The starting design was a nanobody directed at a bacterial MazG-like NTP pyrophosphohydrolase domain.

Target sequence: MELKELQTRVDSWIKEYGVRYFNELTNMAILTEEVGELARVMARKYGEQSFKAGEKENLADEMADVLWVLTCLANQTGVDLTEAMESNFAKKTNRDRKRHKNNPKIQEH

Starting binder sequence: QVQLQESGGGLVQAGGSLRLSCAASERTRRIKAIGWFRQAPGREREFLAQILTRSGITYYAESVKDRTTISRDNAKNTVYLEMNNLNADDTGIYFCAASYTPWGLVPEAYAYWGQGTQVTVSS

The two are predicted to dock like this:
Amino acid sequence: MELKELQTRVDSWIKEYGVRYFNELTNMAILTEEVGELARVMARKYGEQSFKAGEKENLADEMADVLWVLTCLANQTGVDLTEAMESNFAKKTNRDRKRHKNNPKIQEH
Amino acid sequence: QVQLQESGGGLVQAGGSLRLSCAASERTRRIKAIGWFRQAPGREREFLAQILTRSGITYYAESVKDRTTISRDNAKNTVYLEMNNLNADDTGIYFCAASYTPWGLVPEAYAYWGQGTQVTVSS
């Protein structure tokens, strides 16, 4: 699924099932909540904490919830995520080239 | 699975108030919202209010927001709906429902439903 399709499908879902978007600040608060849920799953799966009895790992669903709300915010504010990411990649590439010209190093994993 | 049970309905005088309870059989992190709907005779279910299960953020239908409060008691696993200044148009069956998403405000977005409780406003 491309980012433009994601933005379109989220917009269609909201119009069919949600009637309208929540305001931007409400969705920002919800985004923070979903990031918190993702952090809990990450800490229990990859950290020193264990899942409580009966809890199930749902990392993909928590990531999807975060992306959903970010996509809502992009739609509401008129941000084209494809253009934003392309511009952001170009910026990072120029910064990384300048920083790595003097001493580039590739680490094996 | 989540089972929901409404209580607190009955006969109410015009100008009075209602306070409904929605008890859940258990709490799960997958349920993101609890909502209240109502259905007047011969009409479709109408969204009234929603509360997010984790943050407690609330959302109200514009038609009722000035006289309606949704709240929760996590220790009892119960969500409440209070509505004031009732009139005859408030007569109907009131349902609580649970959703996997906070953004759906129509009945089709809610996965689990209670059986409903009748509220009748006398003139």

Residues are numbered sequentially along each chain, without an antibody numbering scheme. All structures and effects on binding reported here came from computation, not experiment.

The binder's CDR1 and CDR2 met an acidic helical surface, where binder R29, K32 and R54 formed salt bridges among target E34, E37 and D65. In CDR3, binder W103 lay against target I14, F22, I30, W68 and V69, while the backbone of binder L105 and V106 hydrogen-bonded to that of target Y17. Each design was built on, and compared with, the best so far, termed the reference.

## Design 1

The mutations were K to L at position 32 and A to F at position 109. Binder K32 had formed salt bridges with target E34 and D65, and A109 had grazed target W13 and Y17. With both in place, the binder was predicted to bind far more loosely, and the reference was kept. No reliable pose emerged. Lost charge pairing and crowding by phenylalanine were both plausible causes.

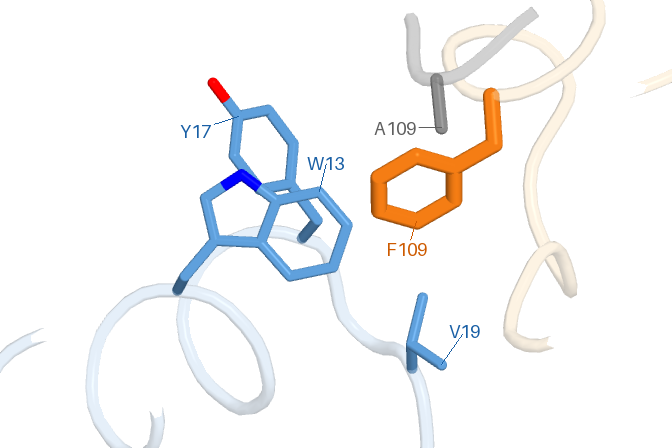
A to F at position 109 near target W13, Y17 and V19, with the old side chain gray, the new one orange and target residues blue. In every panel, a dashed line is a polar contact in that particular model; the text counts only contacts that most of the models share.

## Design 2

CDR3 received G to L at position 104 and E to L at position 108. Binder G104 had lightly touched target W13, Y17 and G18, and E108 had rested on target Y17. The variant engaged the target less strongly in the model and was dropped. Its placement was uncertain, but position 104 may have lacked room for a side chain.

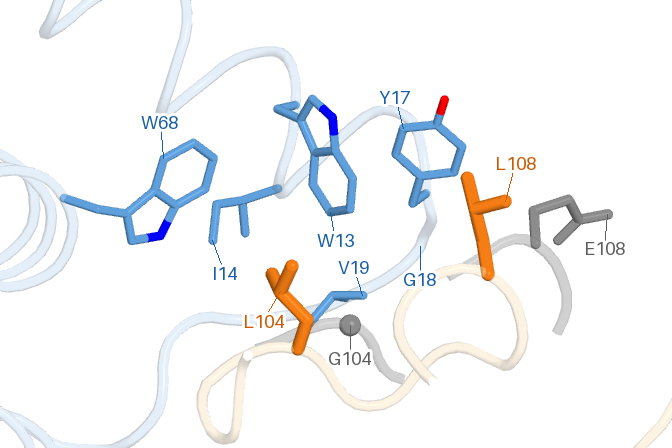
G to L at position 104 and E to L at position 108, with target W13, Y17, G18 and W68.

## Design 3

A single mutation, K to N at position 32, replaced the CDR1 lysine paired with target E34 and D65. Set against the reference, its predicted binding was inferior, and lysine stayed. No dependable pose was obtained. Asparagine is polar but short and neutral, so the loss suggested that these carboxylates needed a positive charge within reach.

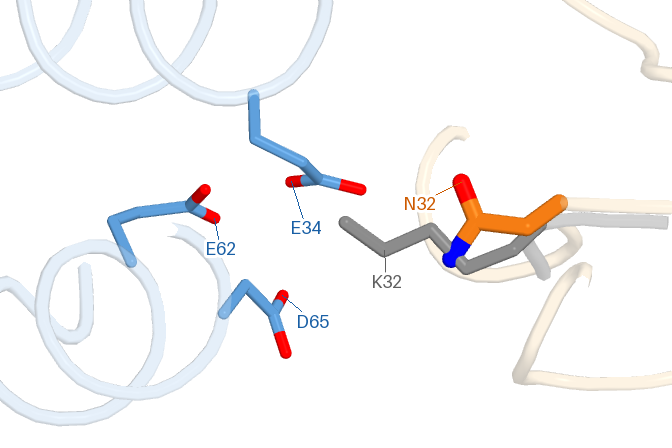
K to N at position 32, with target E34, E62 and D65.

## Design 4

This design combined R to D at position 29 with W to V at position 103. Binder R29 had paired with target E37 and lain against target R40; W103 had filled the hydrophobic patch and hydrogen-bonded to target N27. The predicted result was much poorer binding, and neither mutation was kept. The pose was unresolved. Aspartate could have repelled target E37, and valine offered neither the ring's surface nor its hydrogen bond.

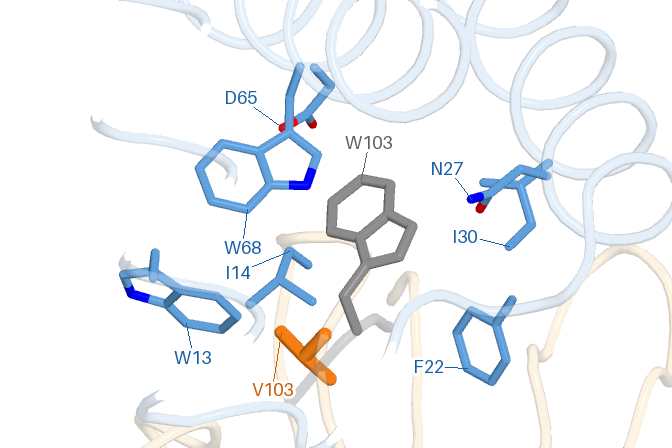
W to V at position 103, with target I14, F22, N27, I30 and W68.

## Design 5

The mutation V to Y at position 106 altered a CDR3 residue that had packed against target Y17 and hydrogen-bonded to it, backbone to backbone. The model suggested that it hindered recognition, so valine remained. Although no trustworthy pose showed why, a large ring may have fitted poorly where the two backbones met.

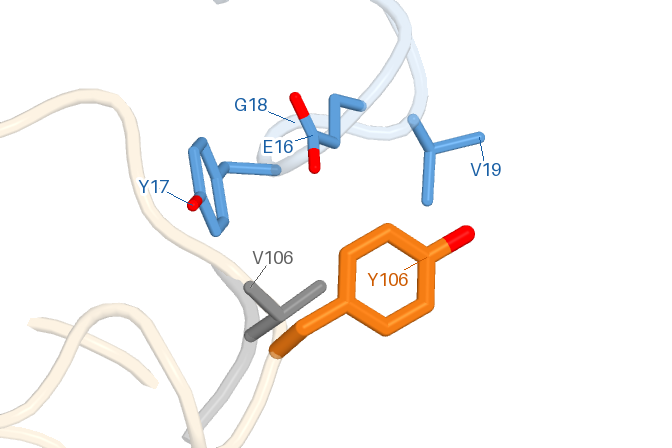
V to Y at position 106, with target E16, Y17, G18 and V19.

## Design 6

The mutation was L to R at position 105. Binder L105 had lain against target G18 and F22, with a backbone hydrogen bond to target Y17. With arginine there, the binder was predicted to bind more tightly, and this design became the reference.

Binder R105 preserved those contacts and added hydrogen bonds to the backbone of target G18 and R20. Its long stem probably stood in for leucine while its tip reached carbonyls where the target helix ran into a loop. Elsewhere, binder L52 gained target F22, W103 exchanged target I30 for W13, and S55 lost a hydrogen bond to target E33.

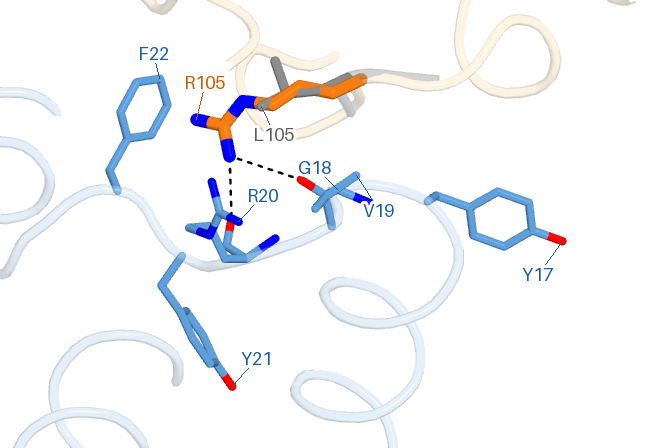
L to R at position 105, with target Y17, G18, R20 and F22.

## Design 7

The mutations were R to Y at position 29, I to L at position 57 and V to W at position 106. The original binder residues had contacted target E37 and R40, T26, and Y17, respectively. The variant's computed engagement was far weaker than the reference's, and it was discarded. It could not be placed reliably. Losing a salt bridge and adding bulk beside target Y17 may both have contributed.

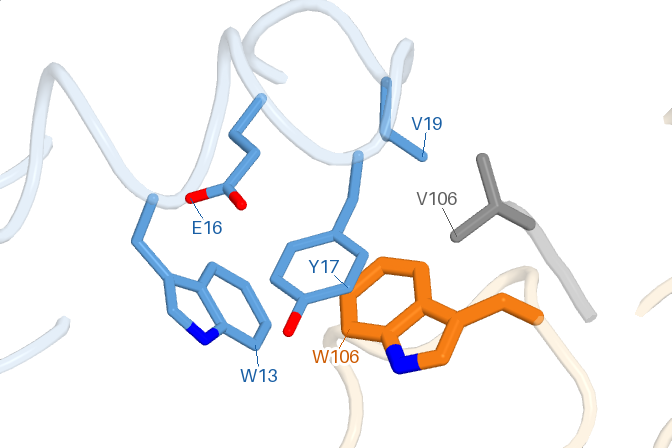
V to W at position 106, with target W13, E16, Y17 and V19.

## Design 8

Here R to S at position 29 accompanied G to N at position 104. Binder R29 had paired with target E37, while G104 had skimmed target W13, Y17 and G18. Modelled binding proved far inferior, leaving the reference unchanged. No clear pose resulted. Serine could not form the salt bridge, and asparagine may have strained the CDR3 loop.

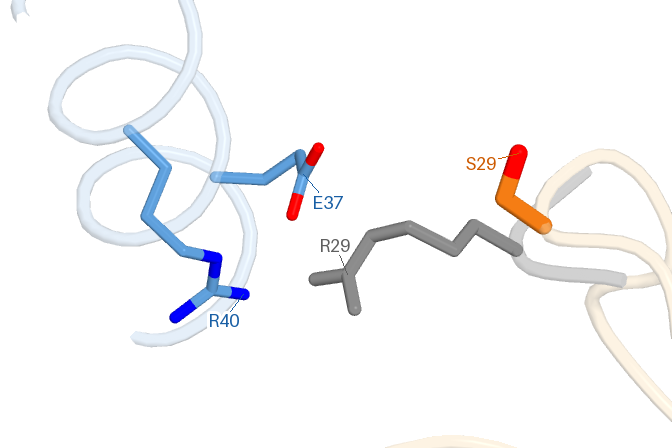
R to S at position 29, with target E37 and R40.

## Design 9

This design paired L to I at position 52 with W to H at position 103. Binder L52 had packed against target F22 and I30, and W103 against target W13, I14, F22, W68 and V69. The prediction was greatly improved binding, and both mutations were carried forward.

Binder I52 kept the same partners. H103 packed against only target I14 and F22 but hydrogen-bonded to target N27 and W68. Binder S55 regained its bond to target E33, and A109 settled against target W13. Histidine's two ring nitrogens may have suited the polar groups within this greasy patch, although neither mutation was tested alone.

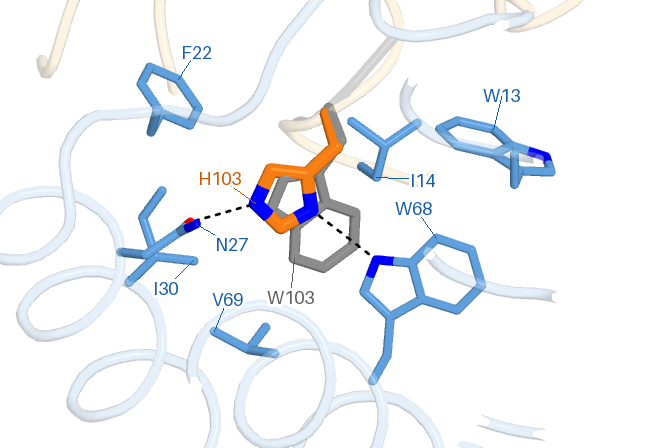
W to H at position 103, with target I14, F22, N27 and W68.

## Design 10

The mutations were R to F at position 29, K to A at position 32 and H to F at position 103. Binder R29 and K32 had paired with target E37, E34 and D65, and H103 had hydrogen-bonded to target N27 and W68. The model indicated severely hindered recognition, and the reference stood. The pose was indeterminate, but none of the new side chains could supply those polar interactions.

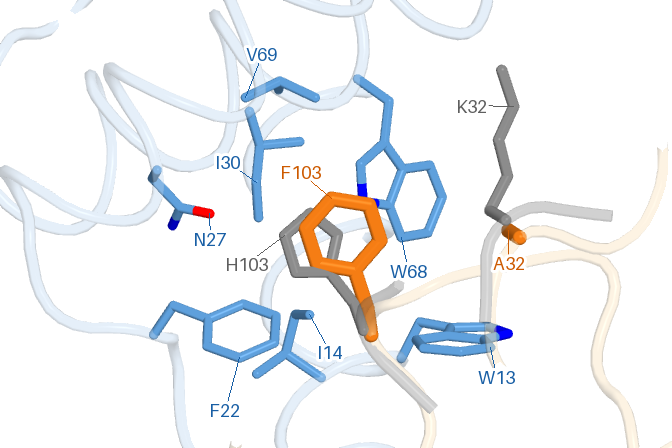
H to F at position 103 and K to A at position 32, with target F22, N27, I30 and W68.

## Design 11

This design carried R to Y at position 54, P to T at position 102 and V to Y at position 106. Binder R54 had paired with target E37, P102 had brushed target F22 and I30, and V106 had rested on target Y17. The binder was predicted to bind far more loosely and was set aside. No credible pose was found. Tyrosine at position 106 had already been unfavorable alone, and losing a charge and proline's rigidity may have added to the cost.

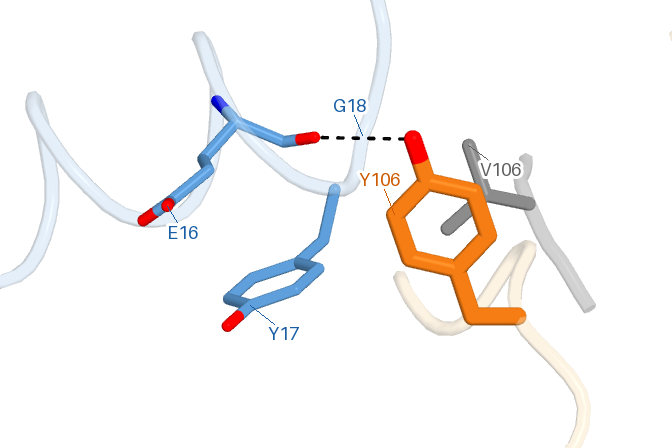
V to Y at position 106, with target E16, Y17 and G18.

## Design 12

The mutations were T to D at position 28, Y to W at position 59 and V to T at position 106. Binder T28 had made no steady contact, Y59 had hydrogen-bonded to target R20 and packed against F22, and V106 had lain on target Y17. The variant engaged the target more strongly in the model and became the reference.

Binder W59 gave up the hydrogen bond but spread across target R20, Y21 and F22, and binder I57 also reached F22. T106 retained valine's packing and bonded to the backbone of target Y17 through both main chain and side chain. D28 made no steady contact either. The broader ring and the added hydroxyl were the likeliest contributors, though their effects were not separated.

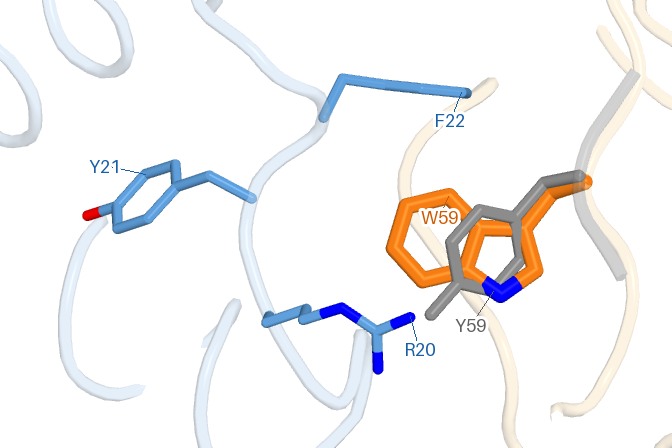
Y to W at position 59, with target R20, Y21 and F22.

## Design 13

The mutation S to T at position 55 added a methyl group to the CDR2 residue hydrogen-bonded to target E33. Predicted binding was essentially indistinguishable from that of the reference, which was retained. Binder T55 packed against target E33 instead, R54 gained a salt bridge to that glutamate, and I52 lost target I30. These changes apparently offset one another.

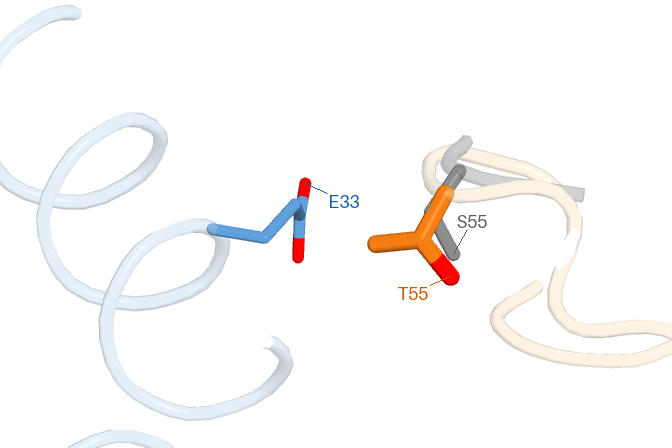
S to T at position 55, with target E33.

## Design 14

CDR3 received G to A at position 104 and R to D at position 105. Binder G104 had sat lightly against target W13, Y17 and G18, and R105 had bonded to the backbone of target Y17, G18 and R20. The computed outcome was much poorer binding, and both mutations were rejected. The pose was uncertain. Aspartate's side chain could not donate hydrogen bonds to carbonyls, and even alanine may have crowded position 104.

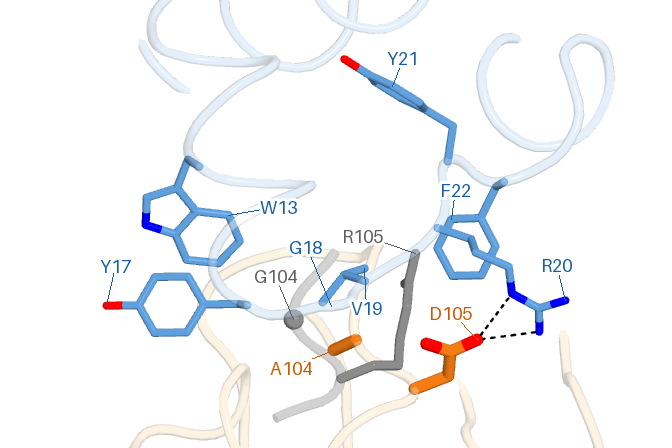
R to D at position 105 and G to A at position 104, with target Y17, G18, R20 and F22.

## Design 15

This design combined K to Y at position 32 with I to K at position 57. Binder K32 had bridged target E34 and D65, and I57 had packed against target F22 and T26. The model suggested sharply reduced recognition, so the reference was kept. No reliable pose emerged, but removing a charge from an acidic site and adding one beside a nonpolar ring could both have hurt.

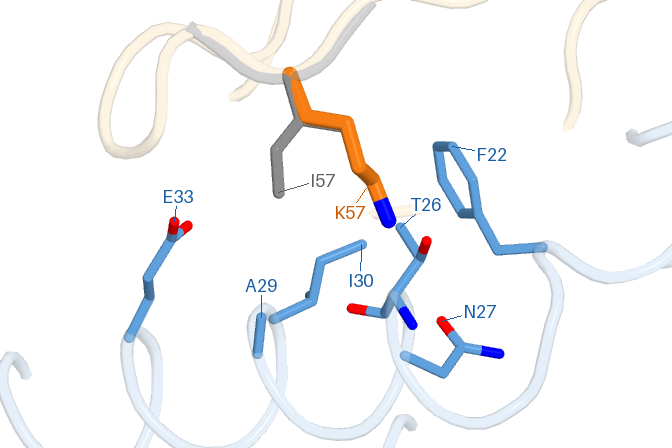
I to K at position 57, overlaid on the earlier design's pose, with target F22, T26 and I30.

## Design 16

Two binder arginines were replaced, by R to W at position 29 and R to W at position 105. The first had paired with target E37, and the second had bonded to the backbone of target G18 and R20. Modelled binding became far looser, and both arginines stayed. The complex was poorly defined. Tryptophan's bulk presumably could not replace arginine's charge and flexible reach.

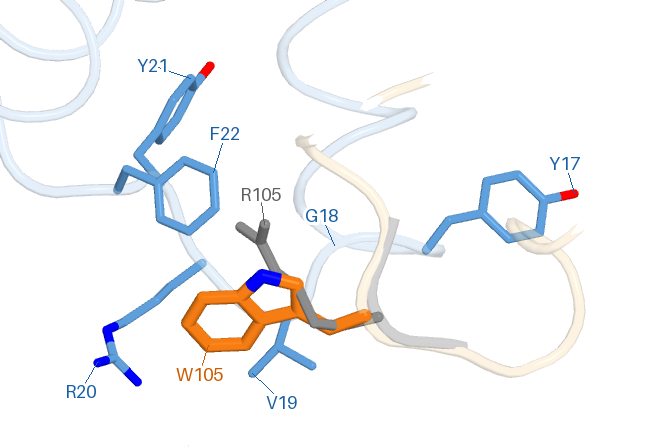
R to W at position 105, with target Y17, G18, R20 and F22.

## Design 17

The mutations were W to R at position 59 and A to G at position 109. Binder W59 had covered target R20, Y21 and F22, and A109 had packed against target W13. The variant was predicted to engage the target far less strongly and was dropped.

Binder R59 touched only target F22, and G109 scarcely reached target W13. Binder I52 and I57 also lost target F22, and R105 lost its bond to target G18. The tryptophan had probably supported a wider packing cluster around the target loop.

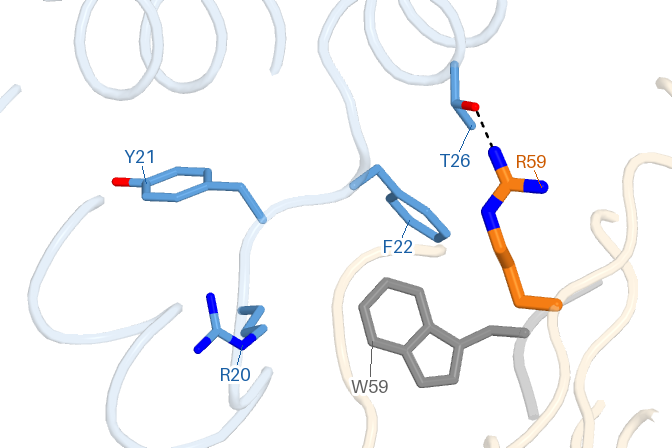
W to R at position 59, with target R20, Y21 and F22.

## Design 18

Consecutive CDR3 residues changed: G to D at position 104, R to L at position 105 and T to L at position 106. Together the originals had followed target Y17 to R20, with R105 and T106 hydrogen-bonding to its backbone. Against the reference, computed binding was far inferior, and the design was discarded. No firm pose resulted. The leucines reversed or removed side-chain hydrogen bonding introduced earlier, and aspartate may have been too large for position 104.

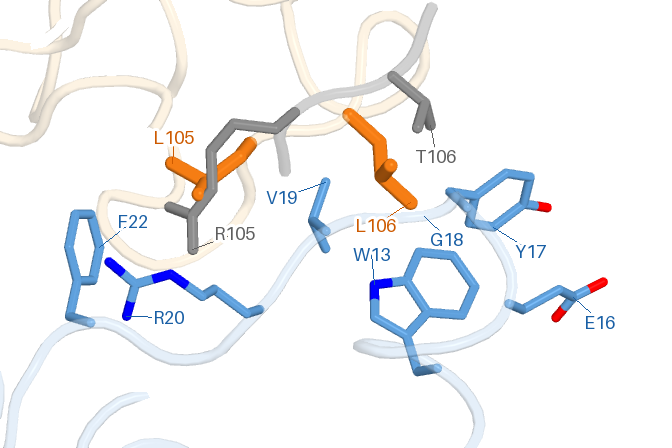
R to L at position 105 and T to L at position 106, with target Y17, G18, R20 and F22.

## Design 19

This design joined R to D at position 29 with E to S at position 108. Binder R29 had paired with target E37 beside R40, and E108 had rested on target Y17. The prediction was poorer binding, and the reference was retained.

Binder S108 still packed against target Y17, but D29 lost the salt bridge and lay near target E55, a like charge. Binder R54 came close to target R40. H103 gained packing on target W68 but lost its bond to N27, while S55 lost its bond to target E33 and I57 lost target F22. The charge reversal was the likelier cause, though it was not isolated.

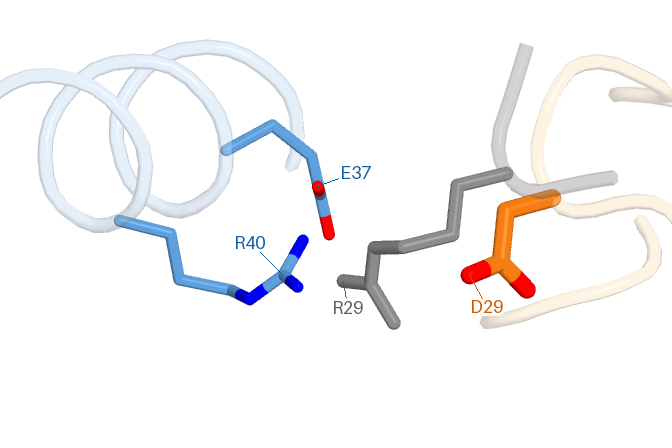
R to D at position 29, with target E37 and R40.

## The best design and what the target favored

Design 12 was the best overall, with a confidently modelled interface and far stronger predicted binding than the start. It carried D28, I52, W59, H103, R105 and T106.

Final binder sequence: QVQLQESGGGLVQAGGSLRLSCAASERDRRIKAIGWFRQAPGREREFLAQIITRSGITWYAESVKDRTTISRDNAKNTVYLEMNNLNADDTGIYFCAASYTPHGRTPEAYAYWGQGTQVTVSS

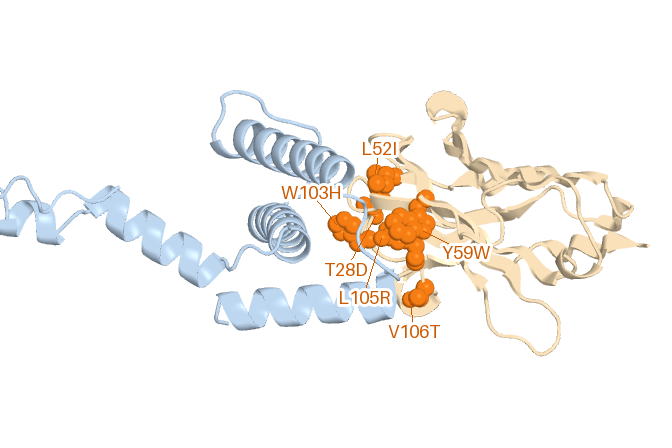
The final complex, with the target pale blue, the binder pale orange and side chains that differ from the start as orange spheres.

The predictions favored positive side chains at binder positions 29, 32 and 54, facing target E34, E37 and D65. Every design that removed one fared worse, although only position 32 was tested alone. Around target F22, they favored aliphatic residues at binder positions 52 and 57 and a broad aromatic ring at 59. Serine and threonine served equally at 55.

In CDR3, the predictions favored packing combined with hydrogen bonding: histidine at binder position 103 for target N27 and W68, arginine at 105 for the backbone of target G18 and R20, and compact threonine at 106 for target Y17. Of these, only arginine's benefit was isolated. The changes to avoid were neutral or acidic replacements for the basic residues, bulk at position 106 and, on evidence from combined mutations alone, any side chain in place of binder G104.